Side-chain replacements in a minibinder against FliJ

The starting design is a 69-residue minibinder that lays two helices along the helical surface of its target, the flagellar protein FliJ.

Target sequence: MAFQFSLQTAMDVCKQEKEAAHKQYEVAVDAFECEAMALFRLLKQKEDVQAATEKMLVEKASVSDLLISQACLDGLEQQIGKQQLRTDQARADMLQKKATFQQHAVSYKQYERLKEKKRLEQKQAENRREQQLMDELCVTRFKRKFA

Starting binder: MEELFEEIFRLLKKLMKKFEDDDDDDNDDDDEAMDIYFDAMDFLYEAFRNGKNREALEELVEKLKKALE

Predicted starting complex, target first:
Amino acid sequence: MAFQFSLQTAMDVCKQEKEAAHKQYEVAVDAFECEAMALFRLLKQKEDVQAATEKMLVEKASVSDLLISQACLDGLEQQIGKQQLRTDQARADMLQKKATFQQHAVSYKQYERLKEKKRLEQKQAENRREQQLMDELCVTRFKRKFA
Amino acid sequence: MEELFEEIFRLLKKLMKKFEDDDDDDNDDDDEAMDIYFDAMDFLYEAFRNGKNREALEELVEKLKKALE
Repeated sequence: MAFQFSLQTAMDVCKQEKEAAHKQYEVAVDAFECEAMALFRLLKQKEDVQAATEKMLVEKASVSDLLISQACLDGLEQQIGKQQLRTDQARADMLQKKATFQQHAVSYKQYERLKEKKRLEQKQAENRREQQLMDELCVTRFKRKFA
Repeated sequence: MEELFEEIFRLLKKLMKKFEDDDDDDNDDDDEAMDIYFDAMDFLYEAFRNGKNREALEELVEKLKKALE
């Protein structure tokens, strides 16, 4: 007596939606990684230019050299600001994809629990039917013996 | 420092793959691994926003390595 779950098609669709949301989340994580590493590289470039500028001040570099260094730092600060926004946006998108995946994961767990509940109900009904059959056989044997 | 972030992302991708591959999805160990994963992602984001703490990131690497065992 094979168990058939009446909501199996809906459960299968929910599983497909969970898997699709998981893939969208993976893509969003990769995008966040790319943006975060780009931000880190800009921050490192700024640190390097700052260190070079400090060396210029100690070695009494020309005013022209210091103006070039300051222009580079100003450019990096502008790029860092833009990259920080891109990183924040990628994180926000990633969090949205996480929420969607979690919603489908919860829904799929609910189908699994319902399927297991229905499977146990069918097993209990089968056990009751089997016990009723055994009781009927005992009554039939008794009637034959004393009839 | 860059290597440390790259290592953390690598470990997070492994952890995400681990709970994707588990066909028996009612496992409490999978729920714990998912919680560790999302907590680590939140911590990493704060490290980018608020400054880098190498010691805390190294601790995160060890925590993620344990979660993958």

On binder helix 1, Phe5 rests on target Phe40, Phe9 on target Phe32 and Glu33, and Met16 on target Tyr25 and Glu26. On helix 2, Tyr37 and Phe38 meet target Tyr25, while Met41 and Tyr45 cover target Phe32. Salt bridges join binder Glu2, Lys13, Asp42 and Arg49 to target Arg41, Glu33, Arg91 and Asp88, respectively.

All structures and binding effects here are model predictions, and experiments could show something different. Each mutant is made from and compared with the reference, meaning the best design so far.

1. F19Y, E20H and M34L on the binder: predicted binding is up against the reference. Glu20 sat near the like charge of target Glu26, whereas His20 hydrogen-bonds to target Glu19 and stays against His22. Tyr19 reaches target Phe101, which Leu34 touches just as the methionine did. Relief of repulsion and added aromatic packing may both help, though neither is isolated. This mutant becomes the reference.

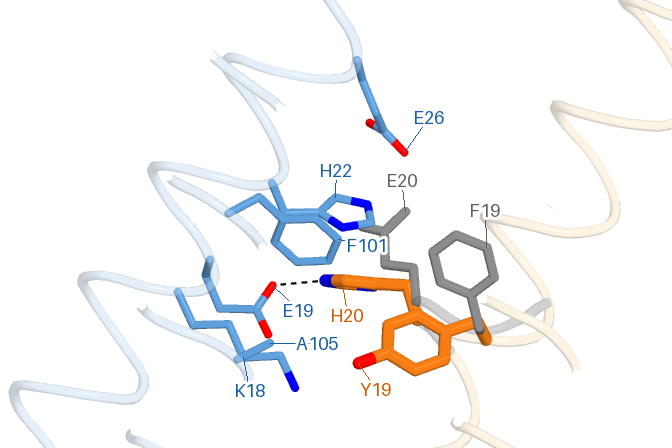
E20H and F19Y near target Glu19, His22, Glu26 and Phe101, with old side chains gray, new ones orange and target residues blue. These views use one predicted model apiece and draw its polar contacts as dashes; a bond that most other predictions lack is treated as absent in the text.

2. The D42Y, F48V, K52R mutant, set against the reference, is predicted to be a far weaker binder. Asp42 and Lys52 formed salt bridges with target Arg91 and Glu47, and Phe48 lay on target Ala36 and Phe40. The mutant cannot be placed reliably, so no new contacts are available to explain the drop. The reference stands.

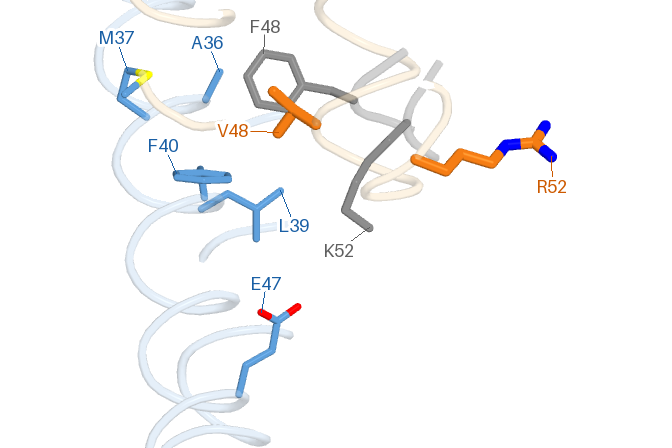
F48V and K52R beside target Ala36, Phe40 and Glu47.

3. N27E with F38D — predicted call: worse. Position 27 only grazes target Lys109, before and after. Phe38 spread across target Tyr25, Lys98, Phe101 and Gln102, whereas Asp38 offers just a salt bridge to Lys98. Binder Leu34 also leaves target Phe101. An ion pair seems a poor substitute for the ring's broad packing, and neither replacement is kept.

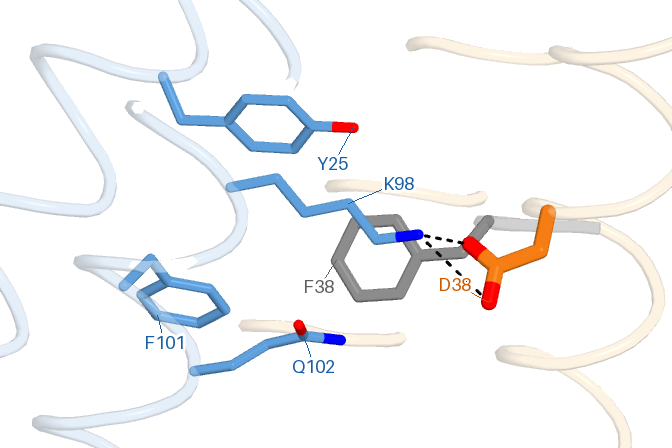
F38D among target Tyr25, Lys98, Phe101 and Gln102.

4. With E6K, D26H and D42H, the modelled association seems to deteriorate sharply. Lys6 keeps the contact with target Met37 but brings positive charge near Arg41. His26 loses touch with target Glu112, and His42 gives up the salt bridge to target Arg91. The whole binder shifts, which makes the loss hard to assign to one site. The mutant is dropped.

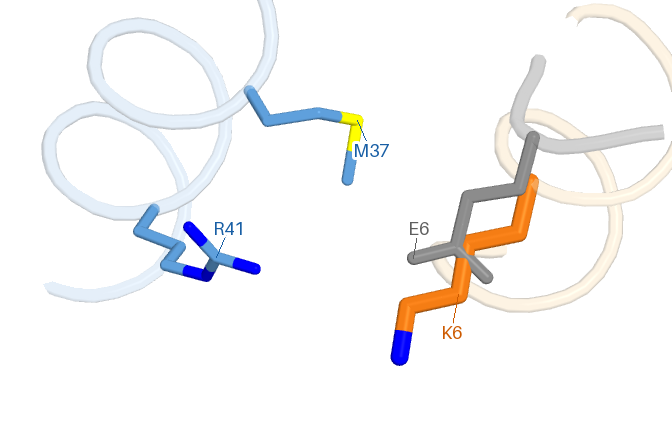
E6K next to target Met37 and Arg41.

5. E2K, Y45L and F48N on the binder: predicted binding is far down, and no dependable complex emerges. Glu2 had paired with target Arg41, Tyr45 had hydrogen-bonded to target Asp88, and Phe48 had covered target Ala36 and Phe40. Reversing a charge while removing two rings may cost too much at once. The reference is unchanged.

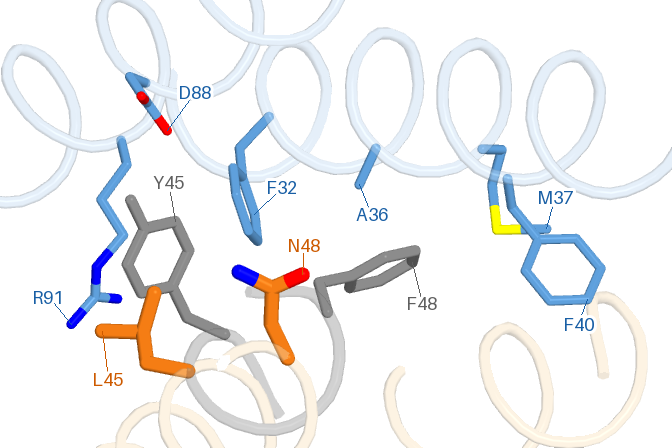
Y45L and F48N, laid onto the earlier design's pose, near target Phe32, Phe40, Asp88 and Arg91.

6. The E2L, L34V, D42E, R49A mutant is expected to bind far more weakly than the reference. Its placement is uncertain, but Leu2 and Ala49 cannot make their predecessors' salt bridges to target Arg41 and Asp88. The other replacements alter side chains that met target Phe101 and Arg91. Their separate effects are unknown, and none is kept.

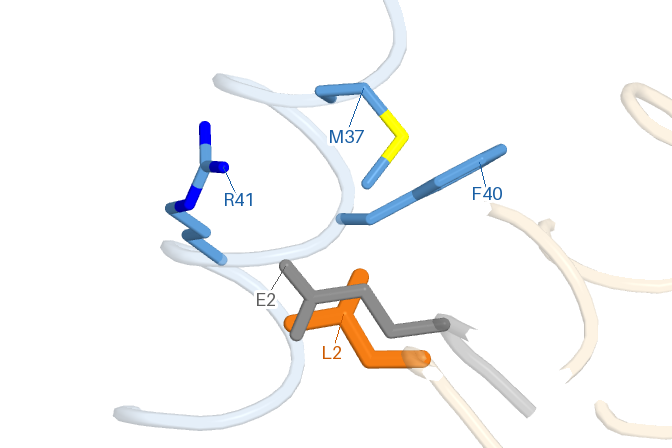
E2L beside target Met37, Phe40 and Arg41.

7. E6Q, D42E, F48L and R49E — predicted call: about the same. Gln6 stays on target Met37, and Leu48 keeps target Ala36 while trading Phe40 for Leu39. Positions 42 and 49 lose their salt bridges to target Arg91 and Asp88, suggesting that these pairs are dispensable or that the other replacements compensate. The reference stays.

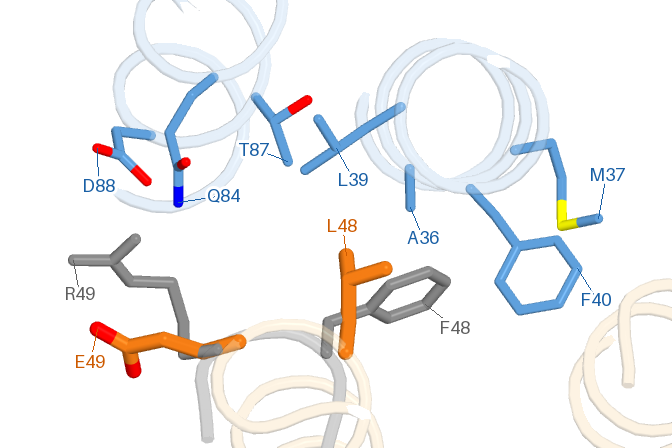
F48L and R49E near target Ala36, Leu39, Phe40 and Asp88.

8. With H20A and F38D, the computed association seems to fall off steeply, leaving no trustworthy arrangement. Alanine cannot supply the hydrogen bond that His20 made to target Glu19. Aspartate again removes the ring that lay on target Tyr25 and Lys98. The two losses plausibly add up, and the mutant is set aside.

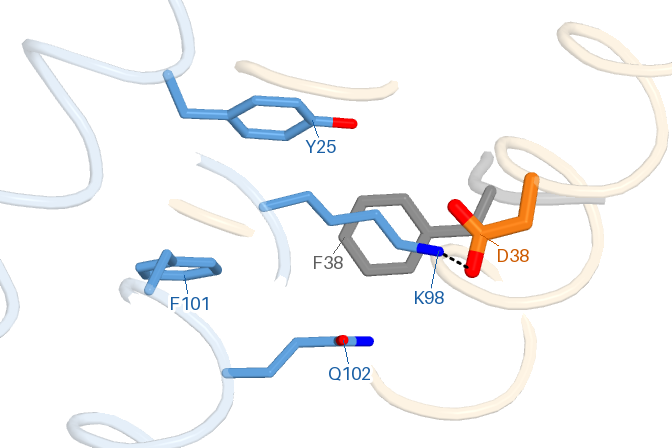
F38D with target Tyr25, Lys98, Phe101 and Gln102.

9. K13S and D26E on the binder: predicted binding is far down, with the complex poorly defined. Serine lacks the charge and reach that let Lys13 pair with target Glu33. Glu26 retains the negative charge that sat near target Glu112. The missing salt bridge is a reasonable but unproven cause, and the reference stands.

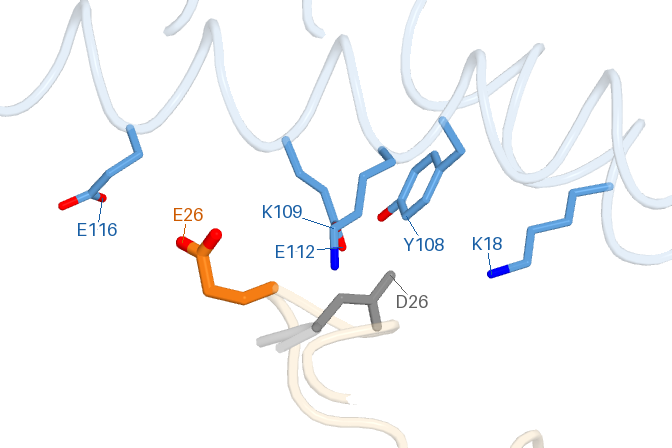
D26E, laid onto the earlier design's pose, near target Lys109 and Glu112.

10. The E2D, H20F, D26N mutant is modelled as a far weaker binder than the reference. The shorter Asp2 no longer pairs with target Arg41, and Asn26 has no lasting contact. Phe20 still lies on target Glu19 and His22, but its ring cannot keep the hydrogen bond. The binder shifts, perhaps because those polar links helped position it. Nothing is carried forward.

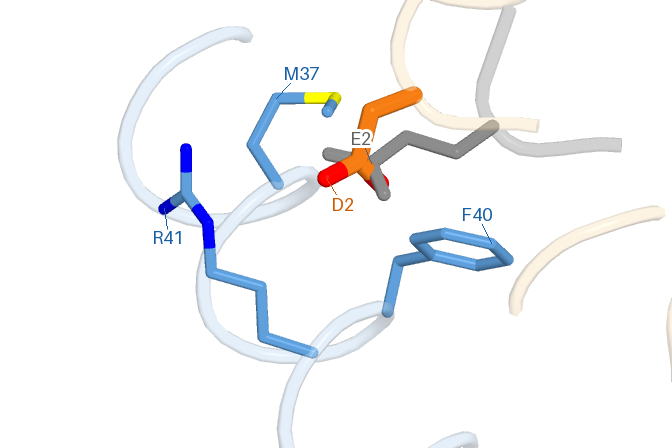
E2D beside target Met37, Phe40 and Arg41.

11. E6Y with F48V — predicted call: better. Tyr6 keeps the glutamate's contact with target Met37 and adds a hydrogen bond to Arg41. Val48 sits on target Ala36 and Leu39, where the phenylalanine met Ala36 and Phe40. A small nonpolar side chain appears sufficient here, so F48V alone probably does not explain mutant 2. Both replacements enter the reference.

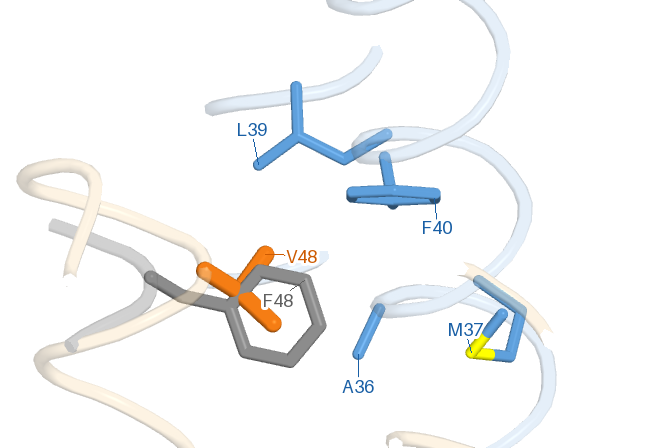
F48V against target Ala36, Met37, Leu39 and Phe40.

12. With M1Q, F5L, Y37Q and F38I, the predicted association seems to deteriorate greatly. Gln1 and Leu5 keep their predecessors' partners around target Phe40. Gln37, however, hardly reaches target Tyr25, and Ile38 leaves target Tyr25 and Gln102 to lie on Leu95 and Lys98. Uncovering that target tyrosine may be the main cost. The mutant is dropped.

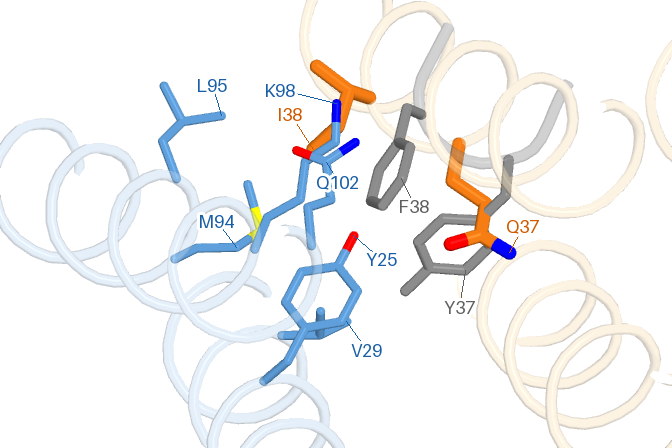
F38I and Y37Q around target Tyr25, Leu95, Lys98 and Gln102.

13. M16L, K17R and M41L on the binder: computed binding is far down against the reference. Met16 had rested on target His22 and Tyr25, and Met41 on target Val29, Phe32 and Met94, while Lys17 had no regular partner. With no credible placement for the mutant, the contacts do not reveal why such conservative replacements fare so poorly. The reference holds.

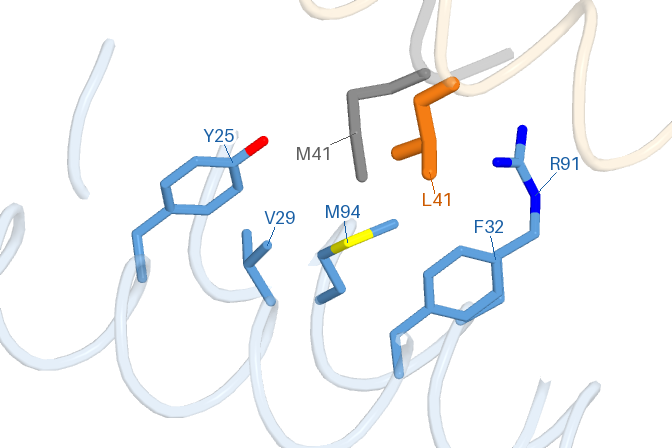
M41L, laid onto the earlier design's pose, near target Val29, Phe32 and Met94.

14. The Y6R, K13F mutant is predicted to bind far more weakly than the reference, and its position is unresolved. Tyr6 had hydrogen-bonded to target Arg41, and Lys13 had paired with target Asp30 and Glu33. As in mutant 9, the drop accompanies removal of the lysine, suggesting that this acidic patch prefers a positive partner. Neither replacement is kept.

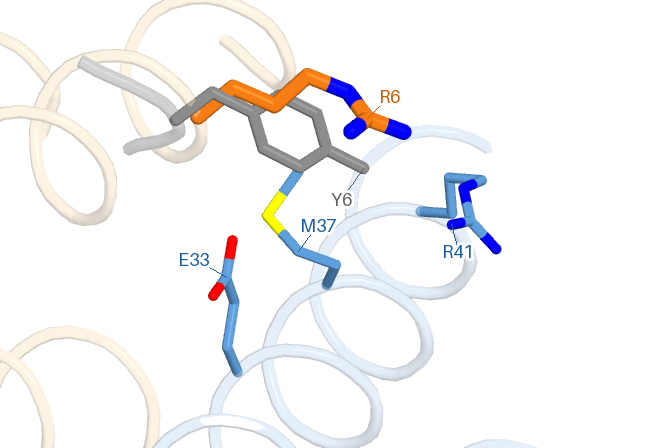
Y6R near target Glu33, Met37 and Arg41.

15. F5Y, Y6K, M41L and R49K — predicted call: better. Tyr5, Leu41 and Lys49 keep their predecessors' partners, while Lys6 exchanges a hydrogen bond with target Arg41 for a like-charge approach. Elsewhere, binder Asp26 gains a salt bridge to target Lys109, and binder Tyr45 reaches target Thr87. These indirect gains may matter, since the contacts at the replaced sites do not explain the improvement. Lys6 and Leu41, seen in mutants 4 and 13, are evidently tolerated here. This mutant becomes the reference.

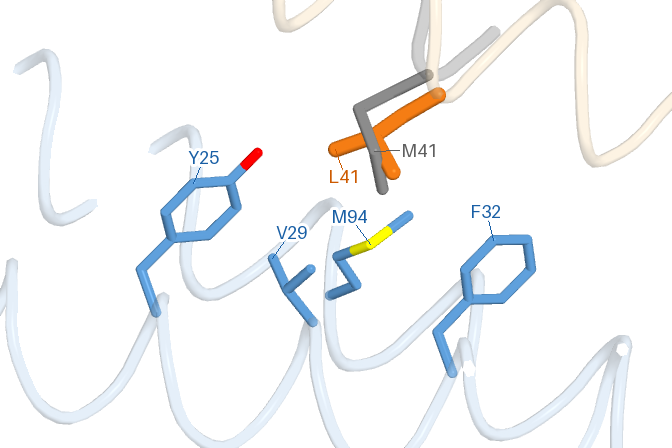
M41L among target Tyr25, Val29, Phe32 and Met94.

16. With K17R, D24P and F38D, the modelled association seems to weaken severely. Arg17 only brushes target Glu26, and position 24 remains without a stable partner. Asp38 once more swaps broad packing for a salt bridge to target Lys98. Binder Asp26 also loses target Lys109, possibly because proline constrains the loop. The reference is retained.

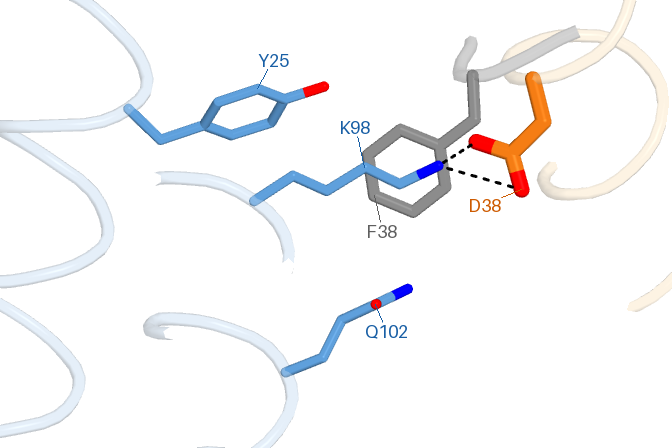
F38D beside target Tyr25, Lys98 and Gln102.

17. F38Y, L41M, Y45W and E69S on the binder: predicted binding is down. Tyr38 keeps only target Lys98, and Met41 lacks the leucine's contact with target Val29. Trp45 reaches target Leu39 but forfeits the hydrogen bond to Asp88, while position 69 stays out of steady contact. The larger aromatics may fit less well, and the mutant is set aside.

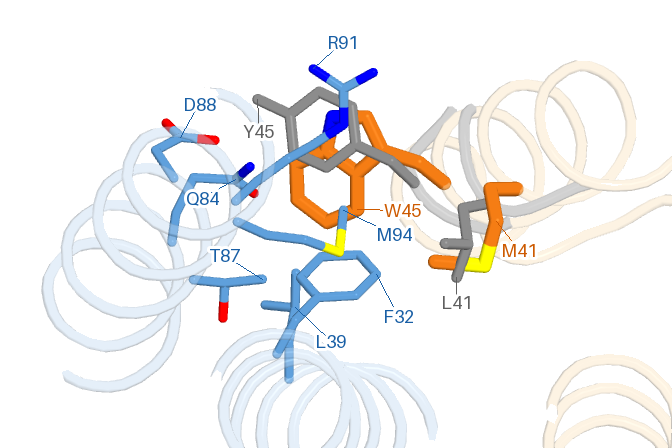
Y45W and L41M near target Phe32, Leu39, Asp88 and Met94.

18. The F9I, D23E mutant, set against the reference, is expected to be a far weaker binder. Ile9 retains target Glu33 but loses Phe32, and Glu23 lacks the aspartate's salt bridge to target Lys18. The binder shifts, and its His20 no longer hydrogen-bonds to target Glu19. Either the lost ring contact or the lost ion pair could be responsible. The reference stands.

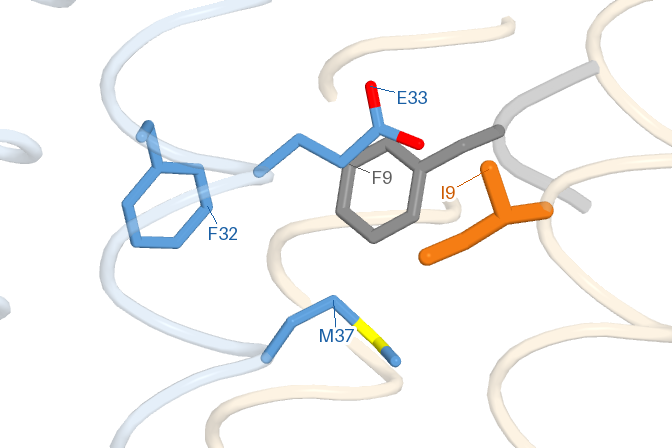
F9I against target Phe32, Glu33 and Met37.

The best design overall is mutant 15, predicted to bind far better than the start. Relative to the start it carries F5Y, E6K, F19Y, E20H, M34L, M41L, F48V and R49K.

Final binder: MEELYKEIFRLLKKLMKKYHDDDDDDNDDDDEALDIYFDALDFLYEAVKNGKNREALEELVEKLKKALE

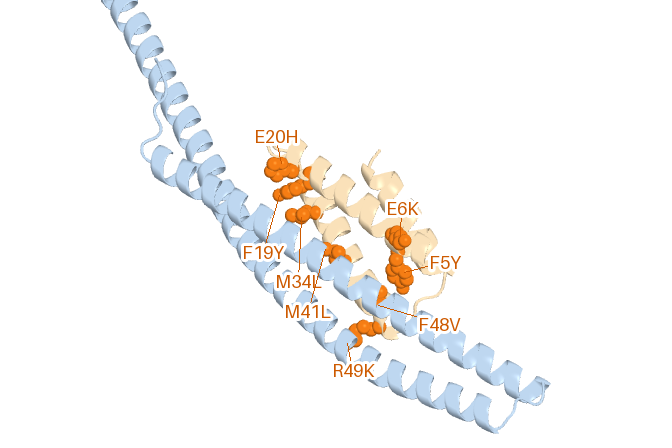
The whole final complex, with the target pale blue, the binder pale orange and the side chains that differ from the start as orange spheres.

For this target, the predictions favor an aromatic and nonpolar core. Binder Phe9 and Tyr45 sit on target Phe32, and binder Tyr37 and Phe38 on target Tyr25. Binder Leu41 covers target Val29, Phe32 and Met94. Near target Phe40, an aromatic at binder position 5 works well, and valine suffices at 48.

Around that core they favor well-matched polar partners: binder Glu2 for target Arg41, Lys13 for target Glu33, His20 for target Glu19, and the Tyr45 hydroxyl for target Asp88. Binder position 6 accepts varied side chains, and the salt bridges from positions 42 and 49 appear negotiable.

The predictions disfavor aspartate at binder position 38, even with a target lysine available to pair with it. They also disfavor losing the rings at 9, 37, 38 or 45 and replacing Glu2, Lys13 or His20. Every mutant combines several replacements, so each of these single-position preferences remains an inference.